Q: The target is ribosomal protein S18-alanine N-acetyltransferase from Hyphomicrobiales.

Target sequence: MTFWWFWAPPPVVEEATAEDLDRLAEIHARSFDGVWSSEELAALRAQTGVVILLARRANALGSRNPLGFVILRAVADEAEILTLAVDPRQRGRGIGVQLMRAAMSRLYAERTKMLFLEVDEANEPALRLYRGLGFRKVGERRGYYQAGDGGGGALVMRADLA

Starting minibinder sequence: MKEELEKLLKEVKKSYKKQLKAAQKILKALDPDSEAYLKIRNAARDLTNAYEKFREKMKKLIAAL

Predicted structure:
Amino acid sequence: MTFWWFWAPPPVVEEATAEDLDRLAEIHARSFDGVWSSEELAALRAQTGVVILLARRANALGSRNPLGFVILRAVADEAEILTLAVDPRQRGRGIGVQLMRAAMSRLYAERTKMLFLEVDEANEPALRLYRGLGFRKVGERRGYYQAGDGGGGALVMRADLA
Amino acid sequence: MKEELEKLLKEVKKSYKKQLKAAQKILKALDPDSEAYLKIRNAARDLTNAYEKFREKMKKLIAAL
């Protein structure tokens, strides 16, 4: 199993098109209790500075369905990760890291200097992932508006790309 | 009515962009590791989120007319 993938290229990361959004909504529904519909993903994609990157199998003989996606929003020389979702059936394959590295590489090429994200302070797997990519805590957001979504604080983390 | 709502959306977009640009100018003058930087950056992010929510709701309303 794991041996054969050394002879095949890893998944590729590319920008999502409108035709991908239904399948991205399915991944989101499998990953989270709150569901972003295909229409909501389209609305996000239409925002100024927003890009959706997805991972899919490189080989044309396999499924073309996305394995995961990341949404980023760039404004001036800063950007933010709005969400990162990997199909739960595809976890353990480094897809989250691959998506984040592709997002960071794209943002660096576009002259973004700082990348921010918010993450639940209790989400240890995500914290480990982001720390491994060079993110560090720069603050917290205690959200009155976050009441009902875990009640605790979110960490604000930053990676310097330049 | 539709035309008036589209005009309102255009004016709100103009105001939002002006405010965002002012915040970005202040951020450029601050130390990125300072507490003031993070507070102003967070306020600018909140402004952007509020504007995008308003824009989405207005576009849906206009499309329904």

A: Every structure here, and every gain, loss or tie in binding, is computed rather than measured.

Q: How would you describe the impact of D33E+K60I on binding?

A: Negative, most likely. In the binder's loop, Glu33 keeps the salt bridges that Asp33 makes with the target's Arg136 and Arg158. In its second helix, Ile60 gives up the bridge from Lys60 to the target's Glu39. That loss is a plausible cause, but the two mutations aren't separated. The starting design remains the baseline.

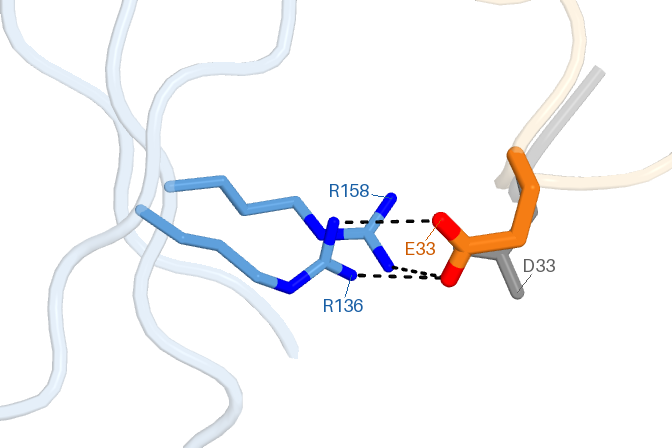
D33E beside the target's Arg136 and Arg158, with the old side chain gray, the new one orange and target residues blue. Only one of the repeated predictions is pictured each time, with dashes for its possible hydrogen bonds; the description keeps to bonds found in a majority of the models.

Q: Does I40V make the binder stick better to the target?

A: No, predicted binding stays roughly where it is. Neither isoleucine nor valine at this second-helix position keeps a contact with the target, so trimming a methyl group seems to matter little. Ile40 stays.

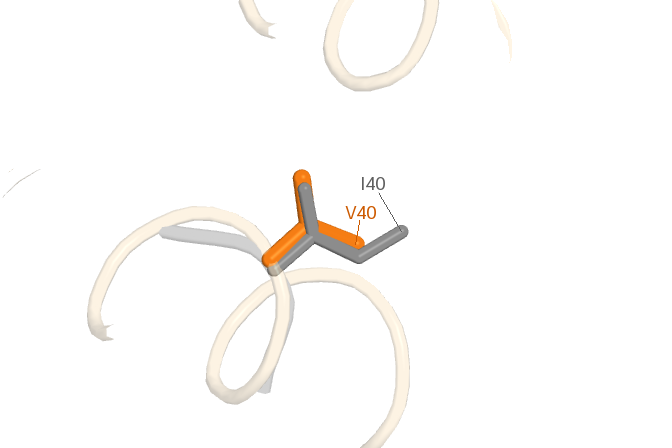
I40V, with no target residue near enough to draw.

Q: True or false: E52T strengthens binding.

A: False; modelled binding gets weaker. The binder's Glu52, on the second helix, rests against Gln47 in a target loop. The shorter, branched threonine only grazes it, which suggests that reach matters here. Glu52 stays.

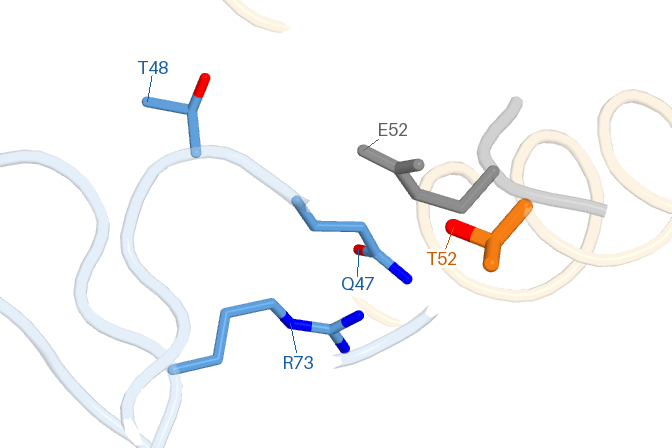
E52T with the target's Gln47, Thr48 and Arg73.

Q: Would Y37R bind better or worse than the baseline?

A: Worse, by prediction. Tyr37, early in the binder's second helix, hydrogen-bonds to the target's Glu78 and lies against both Glu78 and Met114. Arginine forms a salt bridge with Glu78 and still meets Met114, but charge pairing apparently can't replace the fit of a flat ring with a polar tip. Tyr37 stays.

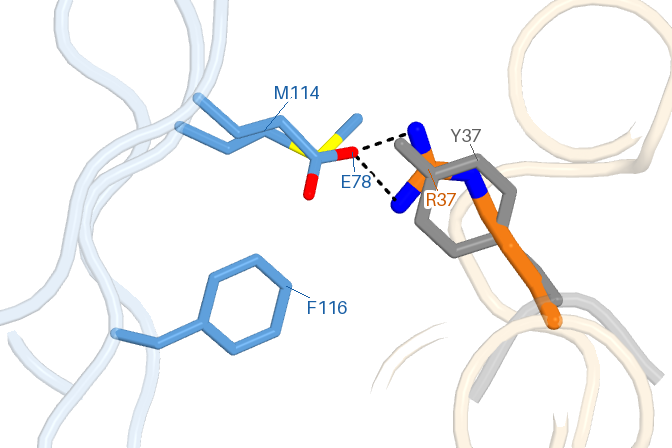
Y37R with the target's Glu78, Met114 and Phe116.

Q: How does binding shift, if at all, with N49E?

A: The estimate shifts downward. Asn49, on the binder's second helix, hydrogen-bonds to Arg73 on a target strand. Glutamate looks like a natural partner for arginine, yet hardly reaches it in the model. Losing the hydrogen bond probably outweighs a new contact between the binder's Asn42 and the target's Arg141. Asn49 stays.

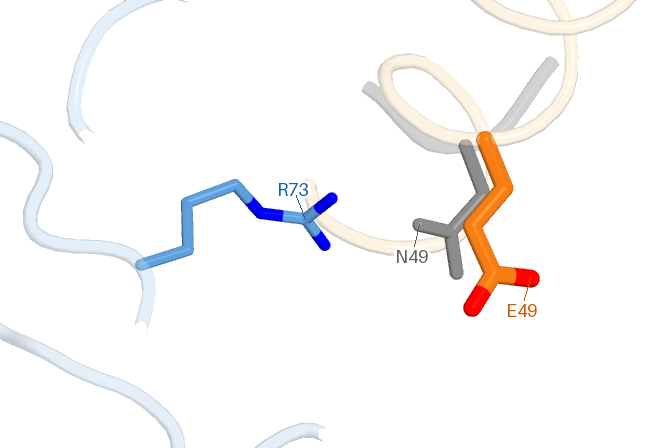
N49E beside the target's Arg73.

Q: Can I order N42F without worrying about losing binding?

A: Going by the prediction, yes: binding should improve. Asn42, on the binder's second helix, only brushes the target's Arg141. Phenylalanine settles against Arg141 and Val156, probably covering nonpolar surface that asparagine leaves unused.

The binder's Arg41 also gains a salt bridge to the target's Glu78 and a hydrogen bond to the Ala79 backbone. The binder's Arg45 no longer sits near the target's like-charged Arg73, though its Glu56 loses contact with the target's Ala43. This candidate becomes the baseline.

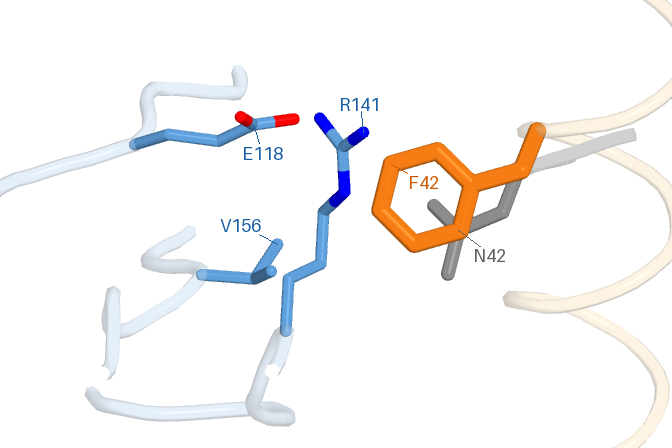
N42F with the target's Glu118, Arg141 and Val156.

Q: What impact does L20H+E52M have on binding?

A: Strongly negative, most likely. Leu20, on the binder's first helix, sits against the target's Val75, which the more polar histidine scarcely meets. Met52 still leans on the target's Gln47, but can't make the hydrogen bond that Glu52 now has with the target's Thr48 backbone. The binder's Gln24 also leaves the target's Ala76, while its Glu56 regains Ala43. Either mutation could be responsible, and neither is kept.

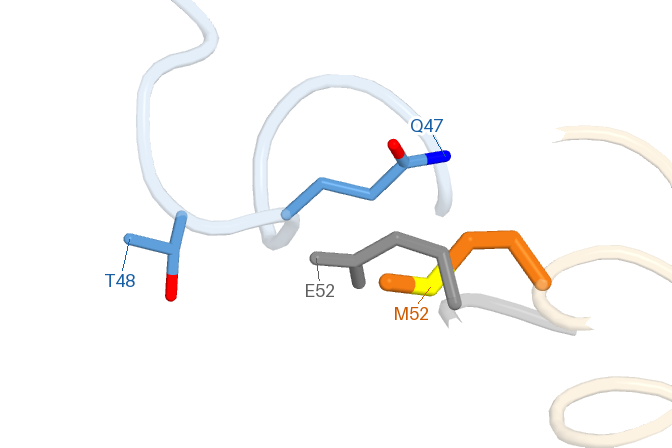
E52M with the target's Gln47 and Thr48.

Q: Does D33Y make the binder hold the target more tightly?

A: No, it makes predicted binding far worse. Tyrosine in the binder's loop lies along the target's Arg136 and Arg158 and hydrogen-bonds to Arg136 and Asp160, but the salt bridges of Asp33 are gone. These arginines appear to need a negative charge more than extra contact area. Asp33 stays.

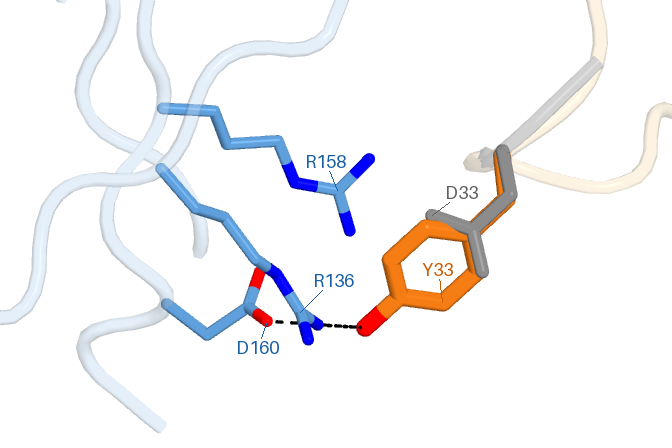
D33Y with the target's Arg136, Arg158 and Asp160.

Q: True or false: E52K strengthens binding.

A: False; computed binding gets much weaker. Lysine reverses the charge of a binder residue that meets the target's Gln47 and accepts a hydrogen bond from its Thr48 backbone. Lysine's side chain can't accept that bond, but the modelled complex is too uncertain to say what it does instead. The baseline stands.

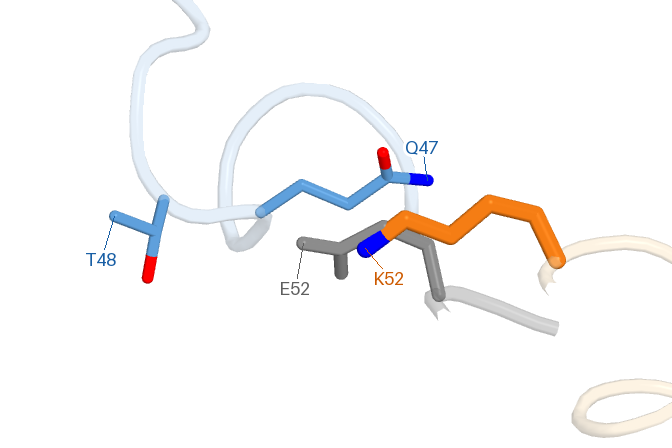
E52K with the target's Gln47 and Thr48.

Q: Would E52S bind better or worse than the baseline?

A: Far worse, according to the model. Serine touches the target's Gln47 and hydrogen-bonds to it, and the binder's Thr48 picks up contact with the target's Arg73. But the bond to the backbone of the target's own Thr48 is missing, and these gains don't seem to replace it. Serine isn't kept.

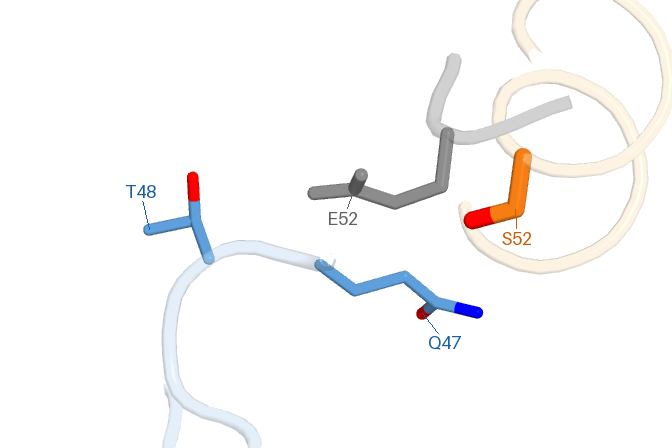
E52S with the target's Gln47 and Thr48.

Q: Which way, if any, does binding move with E52W?

A: Downward, in the prediction. Tryptophan keeps contact with the target's Gln47 but drops the backbone hydrogen bond. Its bulk may also nudge the binder, whose Leu20 and Gln24 come away from the target's Val75 and Ala76 while its Arg45 approaches the target's positive Arg73. The baseline is unchanged.

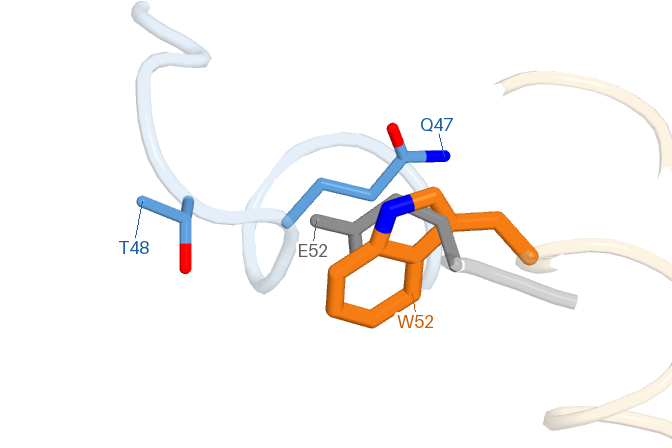
E52W with the target's Gln47 and Thr48.

Q: Can I order E52D without risking binding?

A: No, binding likely drops sharply. Aspartate keeps the charge, touches and hydrogen-bonds to the target's Gln47, and even forms a salt bridge with its Arg73. Yet, one carbon shorter, it misses the target's Thr48 backbone, and the binder's Arg45 again sits near Arg73. The position seems to need glutamate's length as well as its carboxylate, so Glu52 stays.

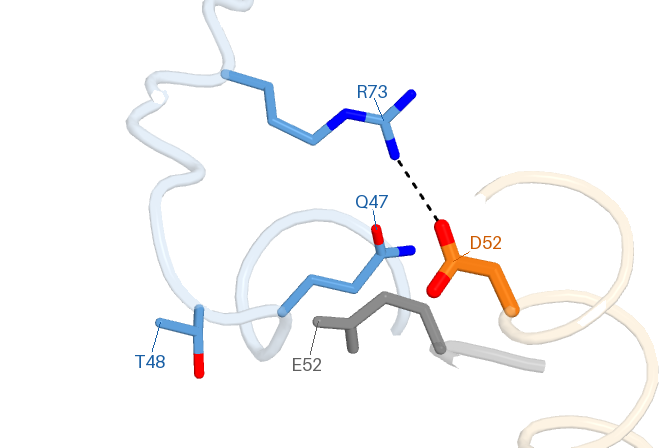
E52D with the target's Gln47, Thr48 and Arg73.

Q: How would you describe the effect of T48I in the binder?

A: Positive, most likely. Threonine at this second-helix position makes only glancing contact with the target's Arg73. Isoleucine fits against both Arg73 and Val75, and a larger nonpolar group plausibly suits the valine and the arginine's hydrocarbon stem. Although the binder's Leu20 loses its hold on Val75, this candidate becomes the baseline.

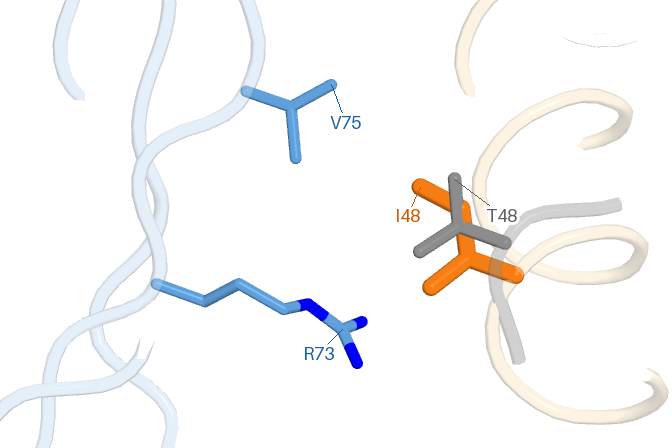
T48I with the target's Arg73 and Val75.

Q: Does L38E help the binder stick?

A: No, it makes modelled binding worse. Leu38, on the binder's second helix, rests on the target's Val138. Glutamate only skims Val138, Gly139, Glu140 and Val156, and its charge is probably unwelcome beside valines and another acid. The binder's Tyr37 also loses the target's Met114, and its Arg41 loses its bonds to Glu78 and Ala79. Leu38 stays.

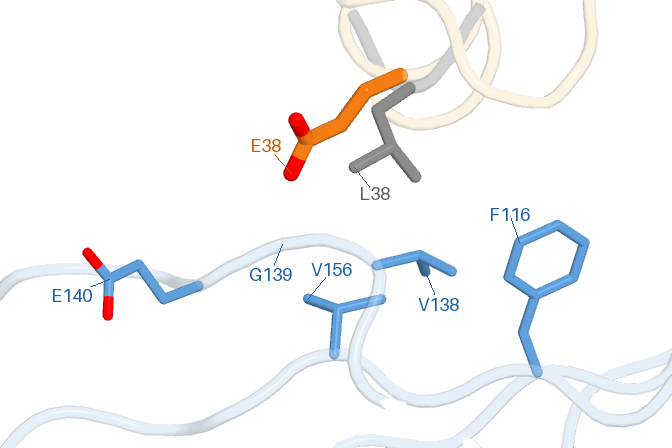
L38E with the target's Phe116, Val138, Gly139, Glu140 and Val156.

Q: True or false: L20V+L38V strengthens binding.

A: False; predicted binding is far weaker. The binder's Val20 loses the faint touch that Leu20 has on the target's Val75, while its Val38 keeps the target's Val138 and adds Val156. The binder's Arg41 gains a salt bridge to the target's Glu80, and its Phe42 reaches Phe116 and Glu118, but its Ile48 leaves Arg73 and Val75. That loss may matter, though the contacts don't clearly explain so large a drop or single out either mutation. Both leucines stay.

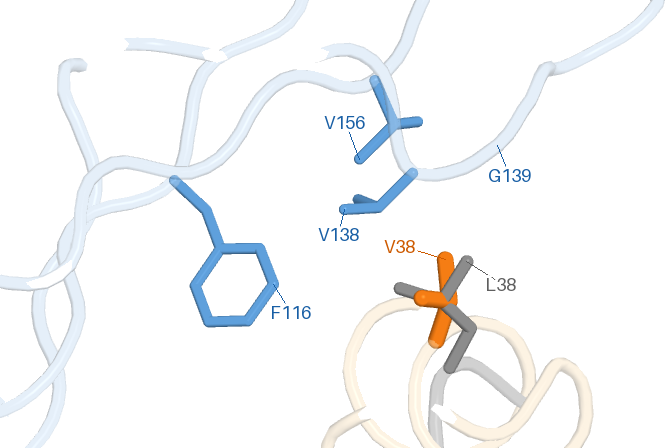
L38V with the target's Phe116, Val138, Gly139 and Val156.

Q: Would R55K bind better or worse than the baseline?

A: Neither; it is predicted to be about the same. Arg55, late in the binder's second helix, brushes the target's Ala46 and Gln47, and lysine brushes its Thr48. With the charge preserved and contact so light, little seems at stake. Arg55 stays.

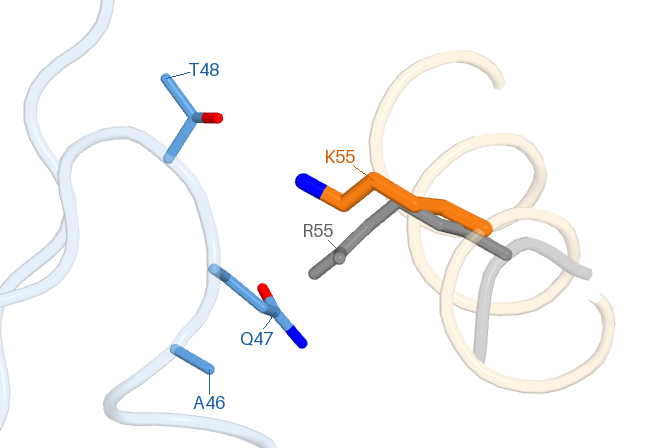
R55K with the target's Ala46, Gln47 and Thr48.

Q: Does binding shift with Y51F?

A: Not appreciably, in the model. Neither ring at this position on the binder's second helix keeps a contact with the target, so the hydroxyl appears dispensable for binding. Tyr51 stays.

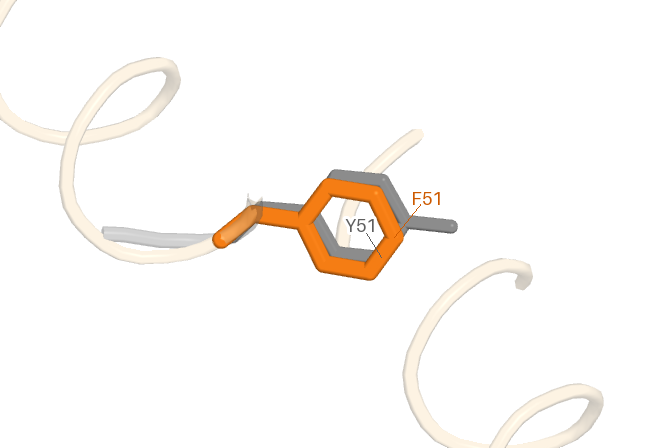
Y51F, with no target residue within drawing range.

Q: Can I order L27K+E56Y without worrying about losing binding?

A: Yes, as far as the prediction goes; binding should improve. On the binder's first helix, Leu27 hardly meets the target's Glu78, whereas lysine forms a salt bridge with it. On the second, Glu56 only grazes the target's Ala43, whereas tyrosine lies across Ala43 and Ala46, a small nonpolar patch on a helix.

The binder's Leu38 also gains the target's Phe116, and its Glu52 gains hydrogen bonds to the target's Thr48, backbone included. Neither mutation can be credited alone, and both enter the baseline.

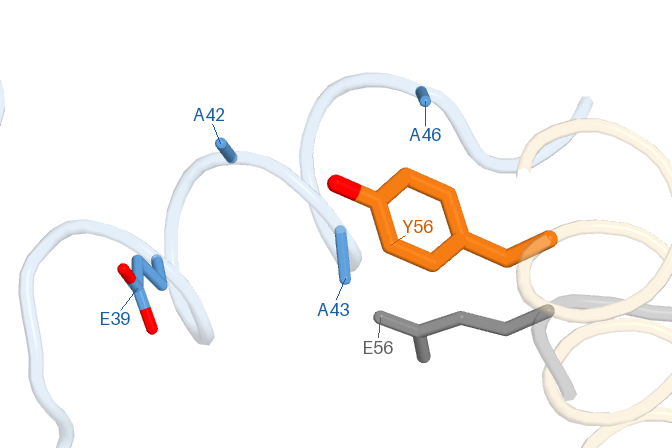
E56Y with the target's Glu39, Ala42, Ala43 and Ala46.

Q: What is the impact of Q19K on binding?

A: Negligible, most likely. Neither glutamine nor lysine at this position on the binder's first helix engages the target, so the added charge has no evident partner. Gln19 stays.

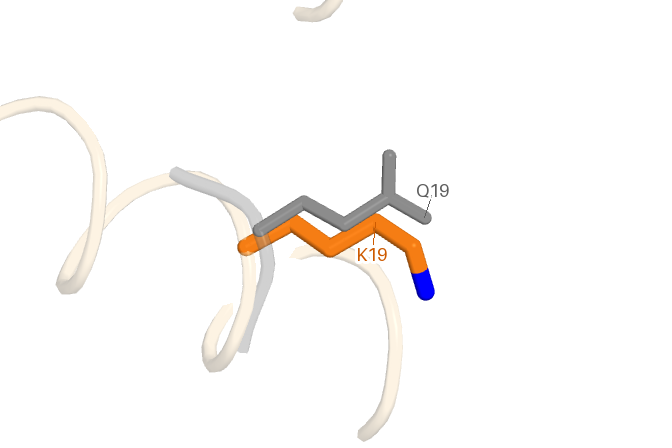
Q19K, with no target residue close enough to show.

Q: Which design is best overall?

A: The one carrying L27K+N42F+T48I+E56Y. It is predicted to bind far better than the starting design, and its interface is modelled with confidence.

Final sequence: MKEELEKLLKEVKKSYKKQLKAAQKIKKALDPDSEAYLKIRFAARDLINAYEKFRYKMKKLIAAL

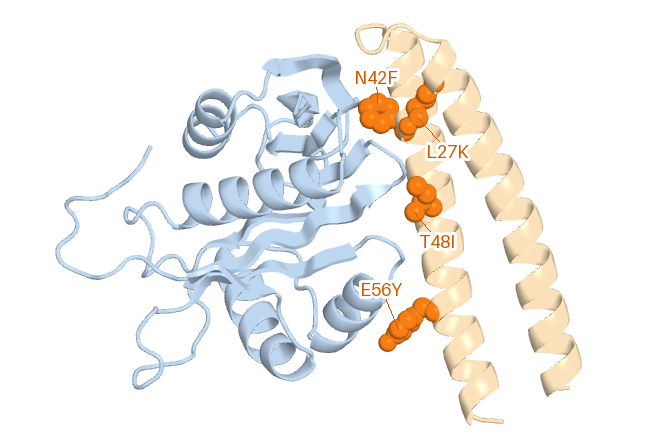
The final complex, with the target pale blue, the binder pale orange and side chains that differ from the start as orange spheres.

Q: What does this target want from a binder?

A: The predictions favor nonpolar side chains along the binder's second helix, facing the target's strands: Leu38 on Phe116 and Val138, Phe42 on Arg141 and Val156, and Ile48 on Arg73 and Val75. They also favor the binder's Lys27 and Tyr56 as a pair, meeting the target's Glu78 and its Ala43 and Ala46, respectively.

Around these, they favor well-placed polar partners from the binder: an acid at 33 for the target's Arg136 and Arg158, Tyr37 for Glu78, Asn49 for Arg73, and Glu52 for the loop at Gln47 and Thr48. The binder's Arg41 and Arg45 add salt bridges to the target's Glu78, Glu80 and Glu118, though neither is varied here.

Binder positions 19, 40, 51 and 55 tolerate the modest swaps tried. The predictions argue against removing the charge at 33, putting an acid at 38 or 49, trading Tyr37 for arginine, or replacing Glu52, even with aspartate.